Side-chain requirements for a nanobody against deoxyribose-phosphate aldolase

This site on deoxyribose-phosphate aldolase mixes exposed hydrophobic side chains with lysines, an arginine, aspartates and open stretches of backbone. A binder has to cover nonpolar surface while compensating the polar groups from which it strips water.

Target sequence: MPIEKEVLKEIAKIIDHTNIRKDATEEDIKKTCREAKKYGFRGVCVNPQWVKLVKKELEGTDIKVVCLVDPPIGDSPHSKRIKICQKAKKDGTDNLDVVINIPDVKHERWEKILRDLKEICQVLPTKVIIGSGYLTDEEIVRASQIVKKAGAFCVKTATEKDPLEHRELKEKFYHLKLMREGAPGLLVKAAGGIRTLSDAKEAIKAGADIIGTSSGVEIIEENLKHKVQYETLNRQS

Starting nanobody: QVQLVESGGGLVQAGGSLRLSCAASGFTVDDYVMYWYRQAPGKEREWVAAIANDDKSTEYADSVKGRFTISRDNAKNTVYLQMNSLKPEDTAVYYCYVNLDDDYWGQGTQVTVSA

Modelled complex:
Amino acid sequence: MPIEKEVLKEIAKIIDHTNIRKDATEEDIKKTCREAKKYGFRGVCVNPQWVKLVKKELEGTDIKVVCLVDPPIGDSPHSKRIKICQKAKKDGTDNLDVVINIPDVKHERWEKILRDLKEICQVLPTKVIIGSGYLTDEEIVRASQIVKKAGAFCVKTATEKDPLEHRELKEKFYHLKLMREGAPGLLVKAAGGIRTLSDAKEAIKAGADIIGTSSGVEIIEENLKHKVQYETLNRQS
Amino acid sequence: QVQLVESGGGLVQAGGSLRLSCAASGFTVDDYVMYWYRQAPGKEREWVAAIANDDKSTEYADSVKGRFTISRDNAKNTVYLQMNSLKPEDTAVYYCYVNLDDDYWGQGTQVTVSA
């Protein structure tokens, strides 16, 4: 059995296939859902207004509905954050991907952060986005400790946009090590700038348990293109 | 007032199964996300599984996915962890947990998996 096909199936099972574009249409979201079903992705990650549609489109599958909450820096009031989470639950999301209040991290308001996140984690199983590209190494470890204490099951690097999106994936992968240090036993999700099969493999090697990407199809199909080229060359020789 | 009492632990050979129970009092389990954690000797307590109050939304640590199943019986106000295909590395004290107005932990139940 080809080992590469088994590796791609395993990578697909840890991808939260993402469409959080502000200009996304209903057809764009339906396409994201069709792609998730076709490739067997772990989940579909969308903005709150799309949760009900995604729930309907994924009915009858085991694919997770994932709702992004309060990007990019998590600074909405707690009451608004909770209302968004509760509505997403009512609309059928399976997970919340909520952004930590990054300004509160910078001001060391750890008790406030913990109280906010504890209540959110009681709504649904929650991944907390720490926005690692905004944080120092010490802040990443400390935020991850708070995420674990709050009852999240996963700590996540970023949304699709953060200060490191366009520069250094290696630095983001190093952040995964710090997140594991701060939240031992939790799952770690890598997101932001993961576009190729090589990127996905590096994230996994660096310790990612889940990958968030809008490029899920490209990642999986990259290897299929290489296989087709190899088989074509062999037949011609 | 709020109490979580785990039971069902024991000694089992690798490949075996156990079902843990967490009997809750002082609140209703169907209103909250309920959790299982475990702590191996010399290690930090680690998350194992979570179940939302709709019984559909479950999550598992990667090390137990496909082998463990969290569930609840609302009539008995009890949460379960069905553990199949047990491995020596599953040896730990298993804790039930809920976050209400404070953190509430059970006393724990020992699971020992021999080779």

All structures and changes in binding described here come from computational prediction, with no laboratory measurement. In the starting model, the nanobody's CDR1 loop lies against target Q122 and L124, CDR2 reaches target R42, K64 and P125, and CDR3 meets target K118. Every replacement is in the nanobody, and each mutant is compared with the working design, the best one up to that point.

(1) This mutant combines V to N at position 33 with D to E at position 103. V33 rests against target Q122 and L124, with a backbone hydrogen bond to Q122, and D103 forms a salt bridge with target K118. The mutant ranks far lower and is discarded. No reliable pose emerges; a polar amide may suit the leucine poorly, but the replacements cannot be judged separately.

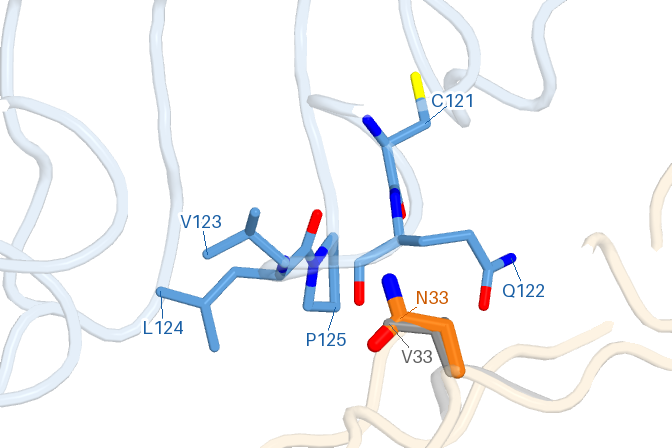
V to N at position 33, overlaid on the earlier pose, with the old side chain gray, the new one orange and target C121 to P125 blue. Throughout, dashed lines are the polar contacts of just the one model drawn; the description keeps to bonds found in a majority of the models.

(2) A to S at position 52 accompanies L to G at position 100. A52 contacts target P125, whereas L100 has no steady partner. The pair is expected to enhance affinity and enters the working design. S52 only grazes target L124 and P125, as G100 does K118 and Q122. Nanobody S57 now meets target D94, and nanobody N99 hydrogen bonds to target K118, so the benefit may come from loop adjustment.

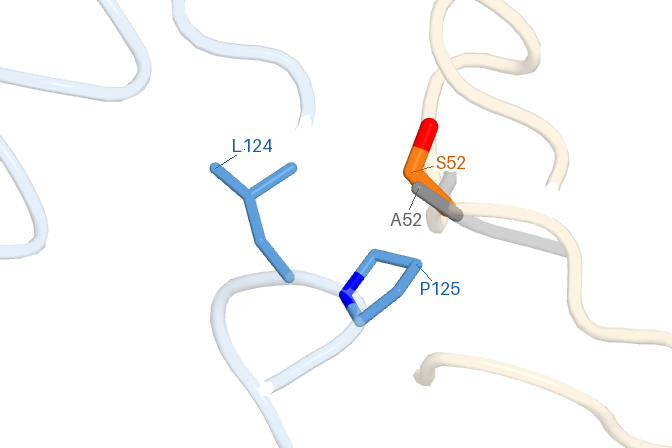
A to S at position 52, with target L124 and P125.

(3) V to N at position 33 is paired with G to L at position 100. The valine contacts target Q122 and L124, and the glycine brushes K118 and Q122. The predicted loss is large, with no dependable pose. Since the starting design accommodates L100, N33 is the likelier cause.

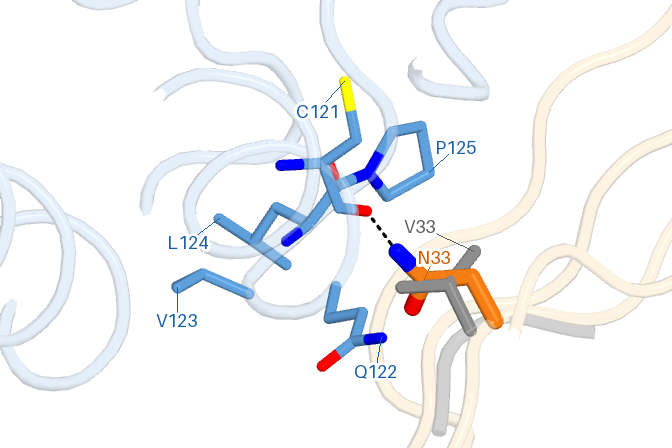
V to N at position 33, with target C121 to P125.

(4) The replacements are N to D at position 53 and N to R at position 99. N53 hydrogen bonds to target K89, and N99 to target K118, Q122 and the K149 backbone. Together they are predicted to destabilize the complex severely, and the model cannot place the nanobody with confidence. Arginine among lysines is plausibly repelled, although D53 may contribute.

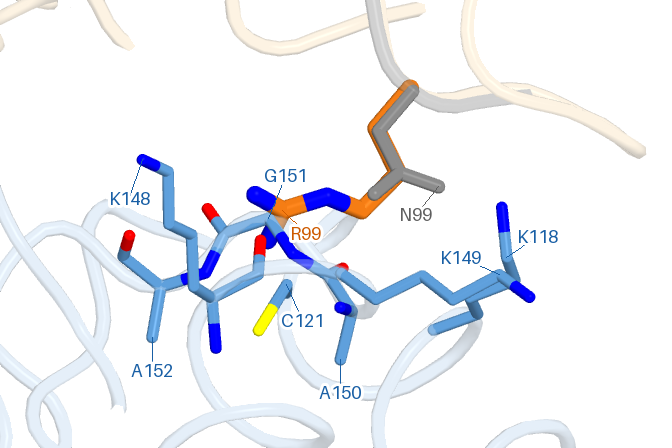
N to R at position 99, overlaid on the earlier pose near target K118 and K149.

(5) Y to R at position 32 comes with D to Y at position 102. Y32 leans on target Q122, while D102 scarcely reaches target K118. The mutant ranks lower. R32 keeps the Q122 contact, but Y102 finds no steady partner. Nanobody N99 loses its hydrogen bond to K118, and framework contacts with target P184 and G185 disappear, suggesting an indirect cost.

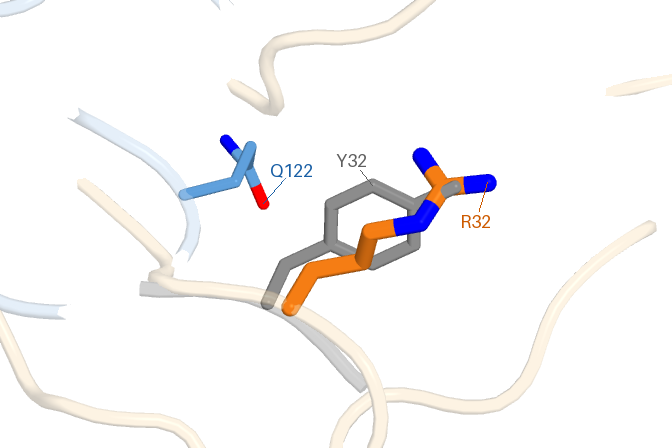
Y to R at position 32, with target Q122.

(6) V to T at position 33 alters only the side chain lying against target Q122 and L124. It is expected to reduce affinity sharply, and no trustworthy pose remains. Threonine has nearly the shape of valine, with a hydroxyl in place of a methyl, so the likely penalty is burial of a polar group.

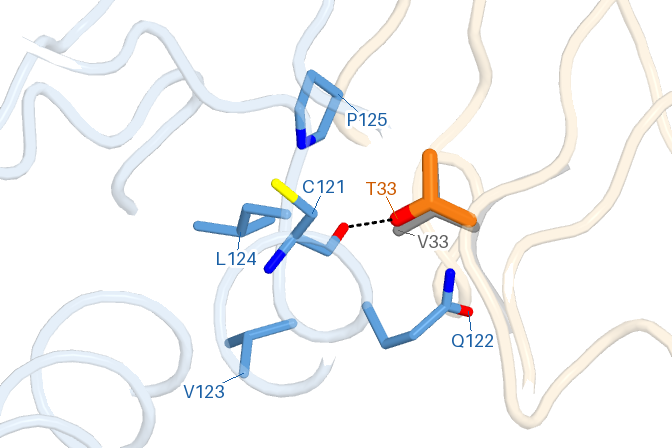
V to T at position 33, with target Q122 and L124.

(7) T to E at position 58 changes a residue whose backbone hydrogen bonds to target K64. The result is a predicted loss. The bond persists and the glutamate gains no salt bridge, so the contacts leave the decline unexplained.

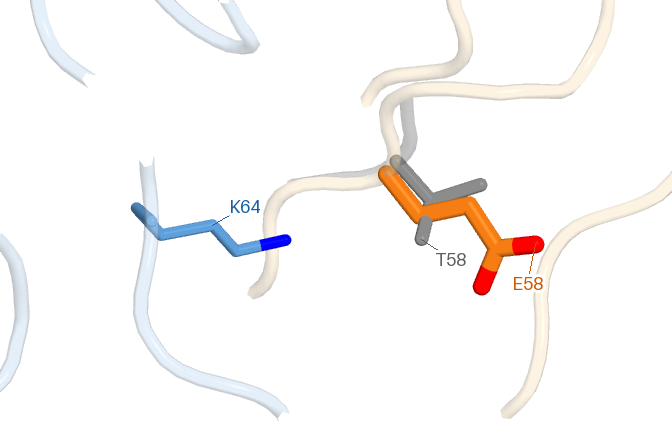
T to E at position 58, with target K64.

(8) E to M at position 59 replaces a residue that forms salt bridges with target R42 and K64, hydrogen bonds to N95 and lies against P125 and F153. The mutant ranks far lower and has no credible pose. Methionine offers nonpolar contact but presumably cannot make up for the carboxylate's interactions.

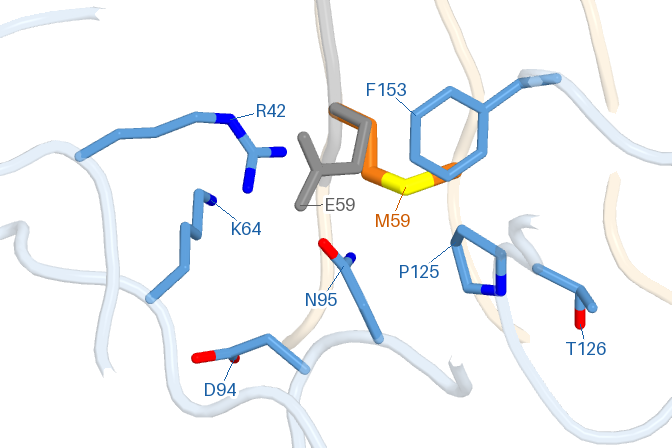
E to M at position 59, overlaid on the earlier pose near target R42, K64 and N95.

(9) D to S at position 55 concerns a CDR2 residue with no persistent target contact. It is predicted to stabilize the complex and joins S52 and G100 in the working design. S55 also lacks a partner, but nanobody S57 gains a hydrogen bond to target D94. Removing a negative charge may ease the loop's approach to that aspartate.

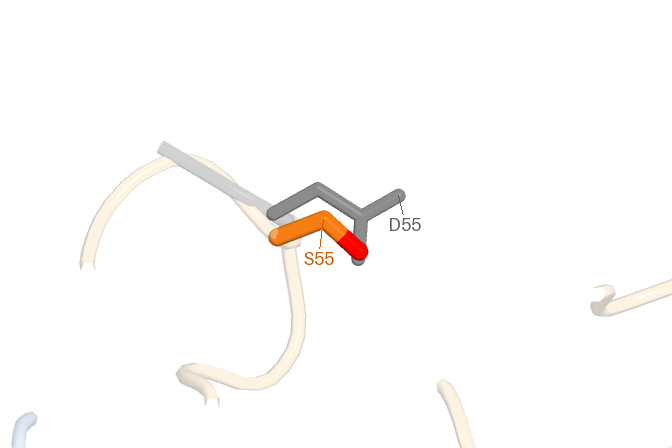
D to S at position 55, with no target residue close enough to draw.

(10) V to F at position 33 puts an aromatic ring where valine meets target Q122 and L124. A large predicted loss follows, and the pose becomes uncertain. Hydrophobicity alone seems insufficient, probably because the ring needs more room than is available.

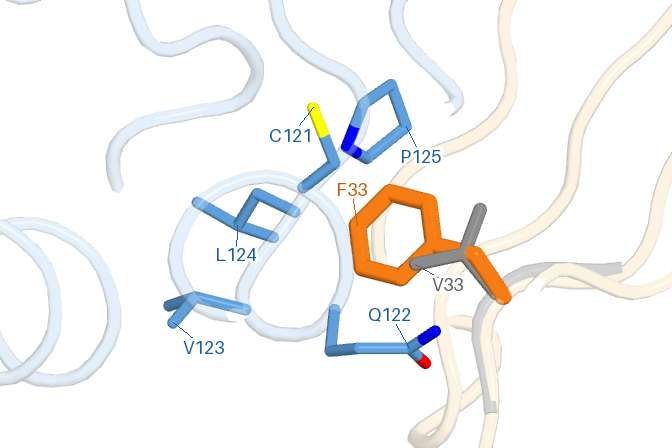
V to F at position 33, overlaid on the earlier pose near target Q122 and L124.

(11) D to M at position 54 is combined with S to Y at position 57. D54 skims target K89, while S57 sits against target D94 and hydrogen bonds to it. Affinity is expected to fall steeply, and no reliable complex is modelled. Tyrosine may crowd D94, though the methionine's share is unknown.

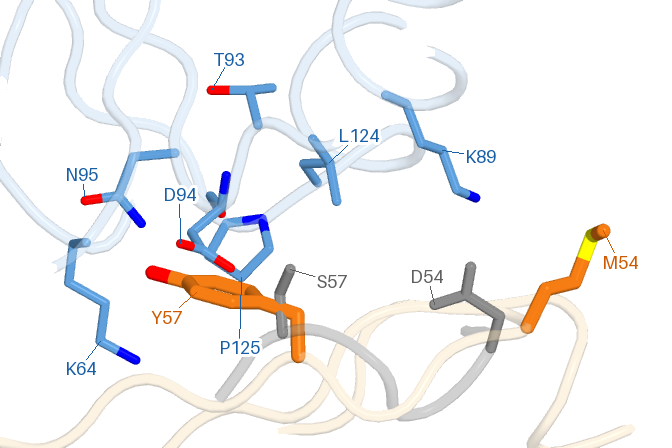
S to Y at position 57 and D to M at position 54, overlaid on the earlier pose near target K89 and D94.

(12) V to W at position 33 brings an indole to the valine's contact with target Q122 and L124. This mutant ranks far lower, without a well-defined pose. As with phenylalanine, excess bulk is the probable reason.

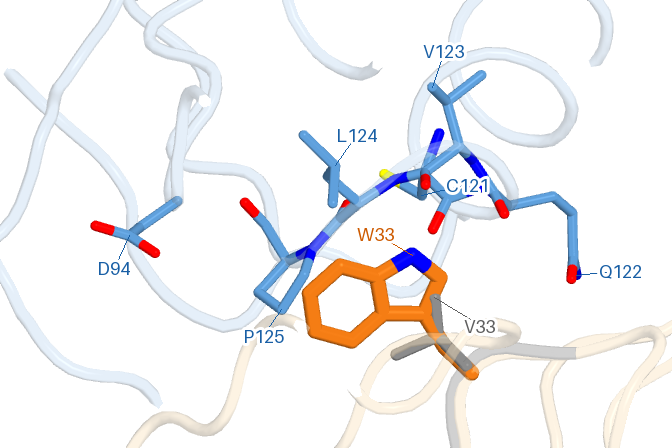
V to W at position 33, overlaid on the earlier pose near target D94, Q122 and L124.

(13) S to E at position 57 is made alongside D to E at position 101. S57 hydrogen bonds to target D94, and D101 makes marginal contact with target K118. The pair is predicted to destabilize the complex greatly, leaving its geometry unresolved. Repulsion between E57 and D94 is a reasonable explanation, but neither replacement is tested alone.

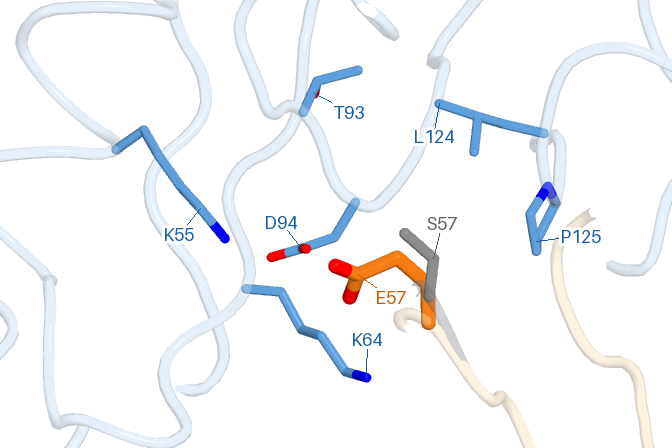
S to E at position 57, with target K64 and D94.

(14) Y to K at position 32 is coupled with Y to T at position 35. Y32 rests on target Q122, and Y35 hydrogen bonds to the backbone of target G151. The predicted gain is large, and both enter the working design. K32 hardly reaches Q122, and T35 has no steady contact. Nanobody N99 exchanges its contacts with target K149 and G151 for a hydrogen bond to the A150 backbone. Shedding aromatic bulk may let CDR3 settle differently, although neither replacement can be credited individually.

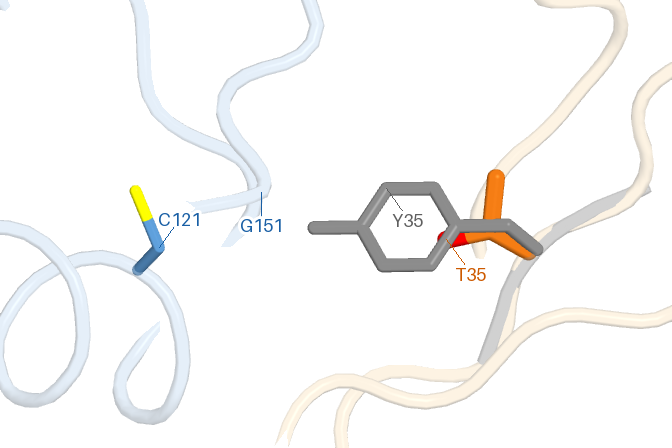
Y to T at position 35, with target C121 and G151.

(15) K to R at position 32 accompanies Y to D at position 97. K32 lightly touches target Q122, and Y97 lies against target G151. The mutant ranks lower and is set aside. R32 behaves much like the lysine, but D97 loses the G151 contact, and target K118 loses its hydrogen bond with nanobody N99 and its salt bridge with nanobody D103. The tyrosine may therefore help position CDR3.

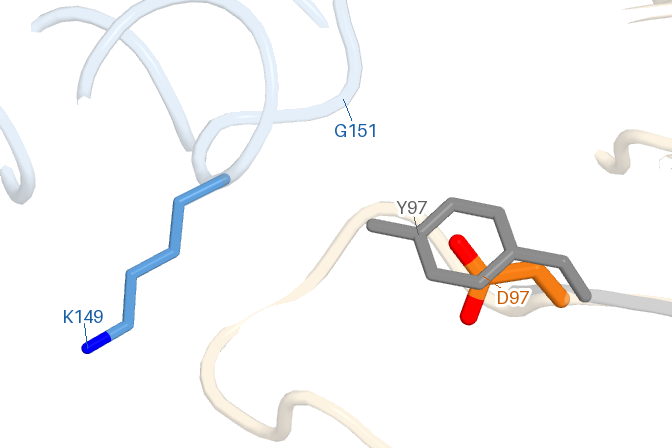
Y to D at position 97, with target K149 and G151.

(16) D to N at position 101 neutralizes a residue that just reaches target K118. Predicted affinity is essentially unchanged, and the working design keeps D101. N101 makes the same marginal contact, suggesting that this charge matters little. Nanobody N99 loses its hydrogen bond to K118 and nanobody K65 approaches the like-charged target R42, without evident net cost.

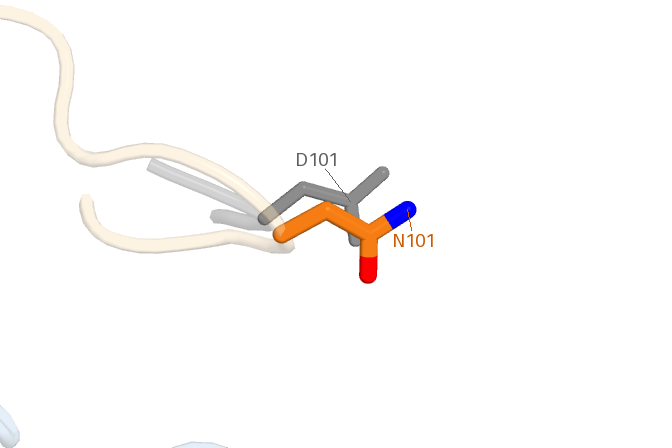
D to N at position 101, with no target residue close enough to draw.

The best design overall is mutant 14, which carries K32, T35, S52, S55 and G100 and ranks far higher than the starting nanobody.

Final sequence: QVQLVESGGGLVQAGGSLRLSCAASGFTVDDKVMTWYRQAPGKEREWVAAISNDSKSTEYADSVKGRFTISRDNAKNTVYLQMNSLKPEDTAVYYCYVNGDDDYWGQGTQVTVSA

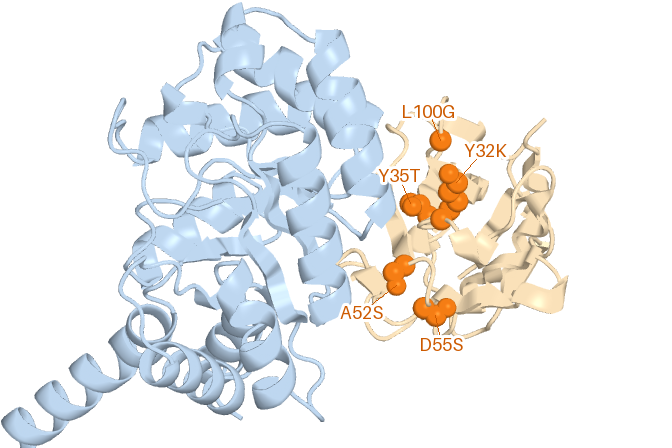
The final complex, with the target pale blue, the nanobody pale orange and side chains that differ from the start as orange spheres.

The predictions favor a compact, nonpolar side chain at nanobody position 33, against target Q122 and L124, where valine outranks every polar or aromatic alternative tried. In CDR2 they favor glutamate at 59 for target R42, K64 and N95. Serine at 57 for target D94 and asparagine at 53 for target K89 also appear suitable, though that evidence comes from paired replacements.

In CDR3, the modelled interface rests on Y97 against target G151, N99 bonding to target K118, Q122 and A150, and the G100 backbone and D103 carboxylate engaging K118. Framework W47, never varied, covers target F153 and L187.

The predictions also prefer K32 with T35 over the original tyrosines, S52 with G100, and serine over aspartate at 55, although these side chains make little direct contact. They argue against polarity or bulk at 33, glutamate at 58 and loss of the carboxylate at 59, and more tentatively against large or acidic residues at 57, aspartate at 97 and arginine at 99.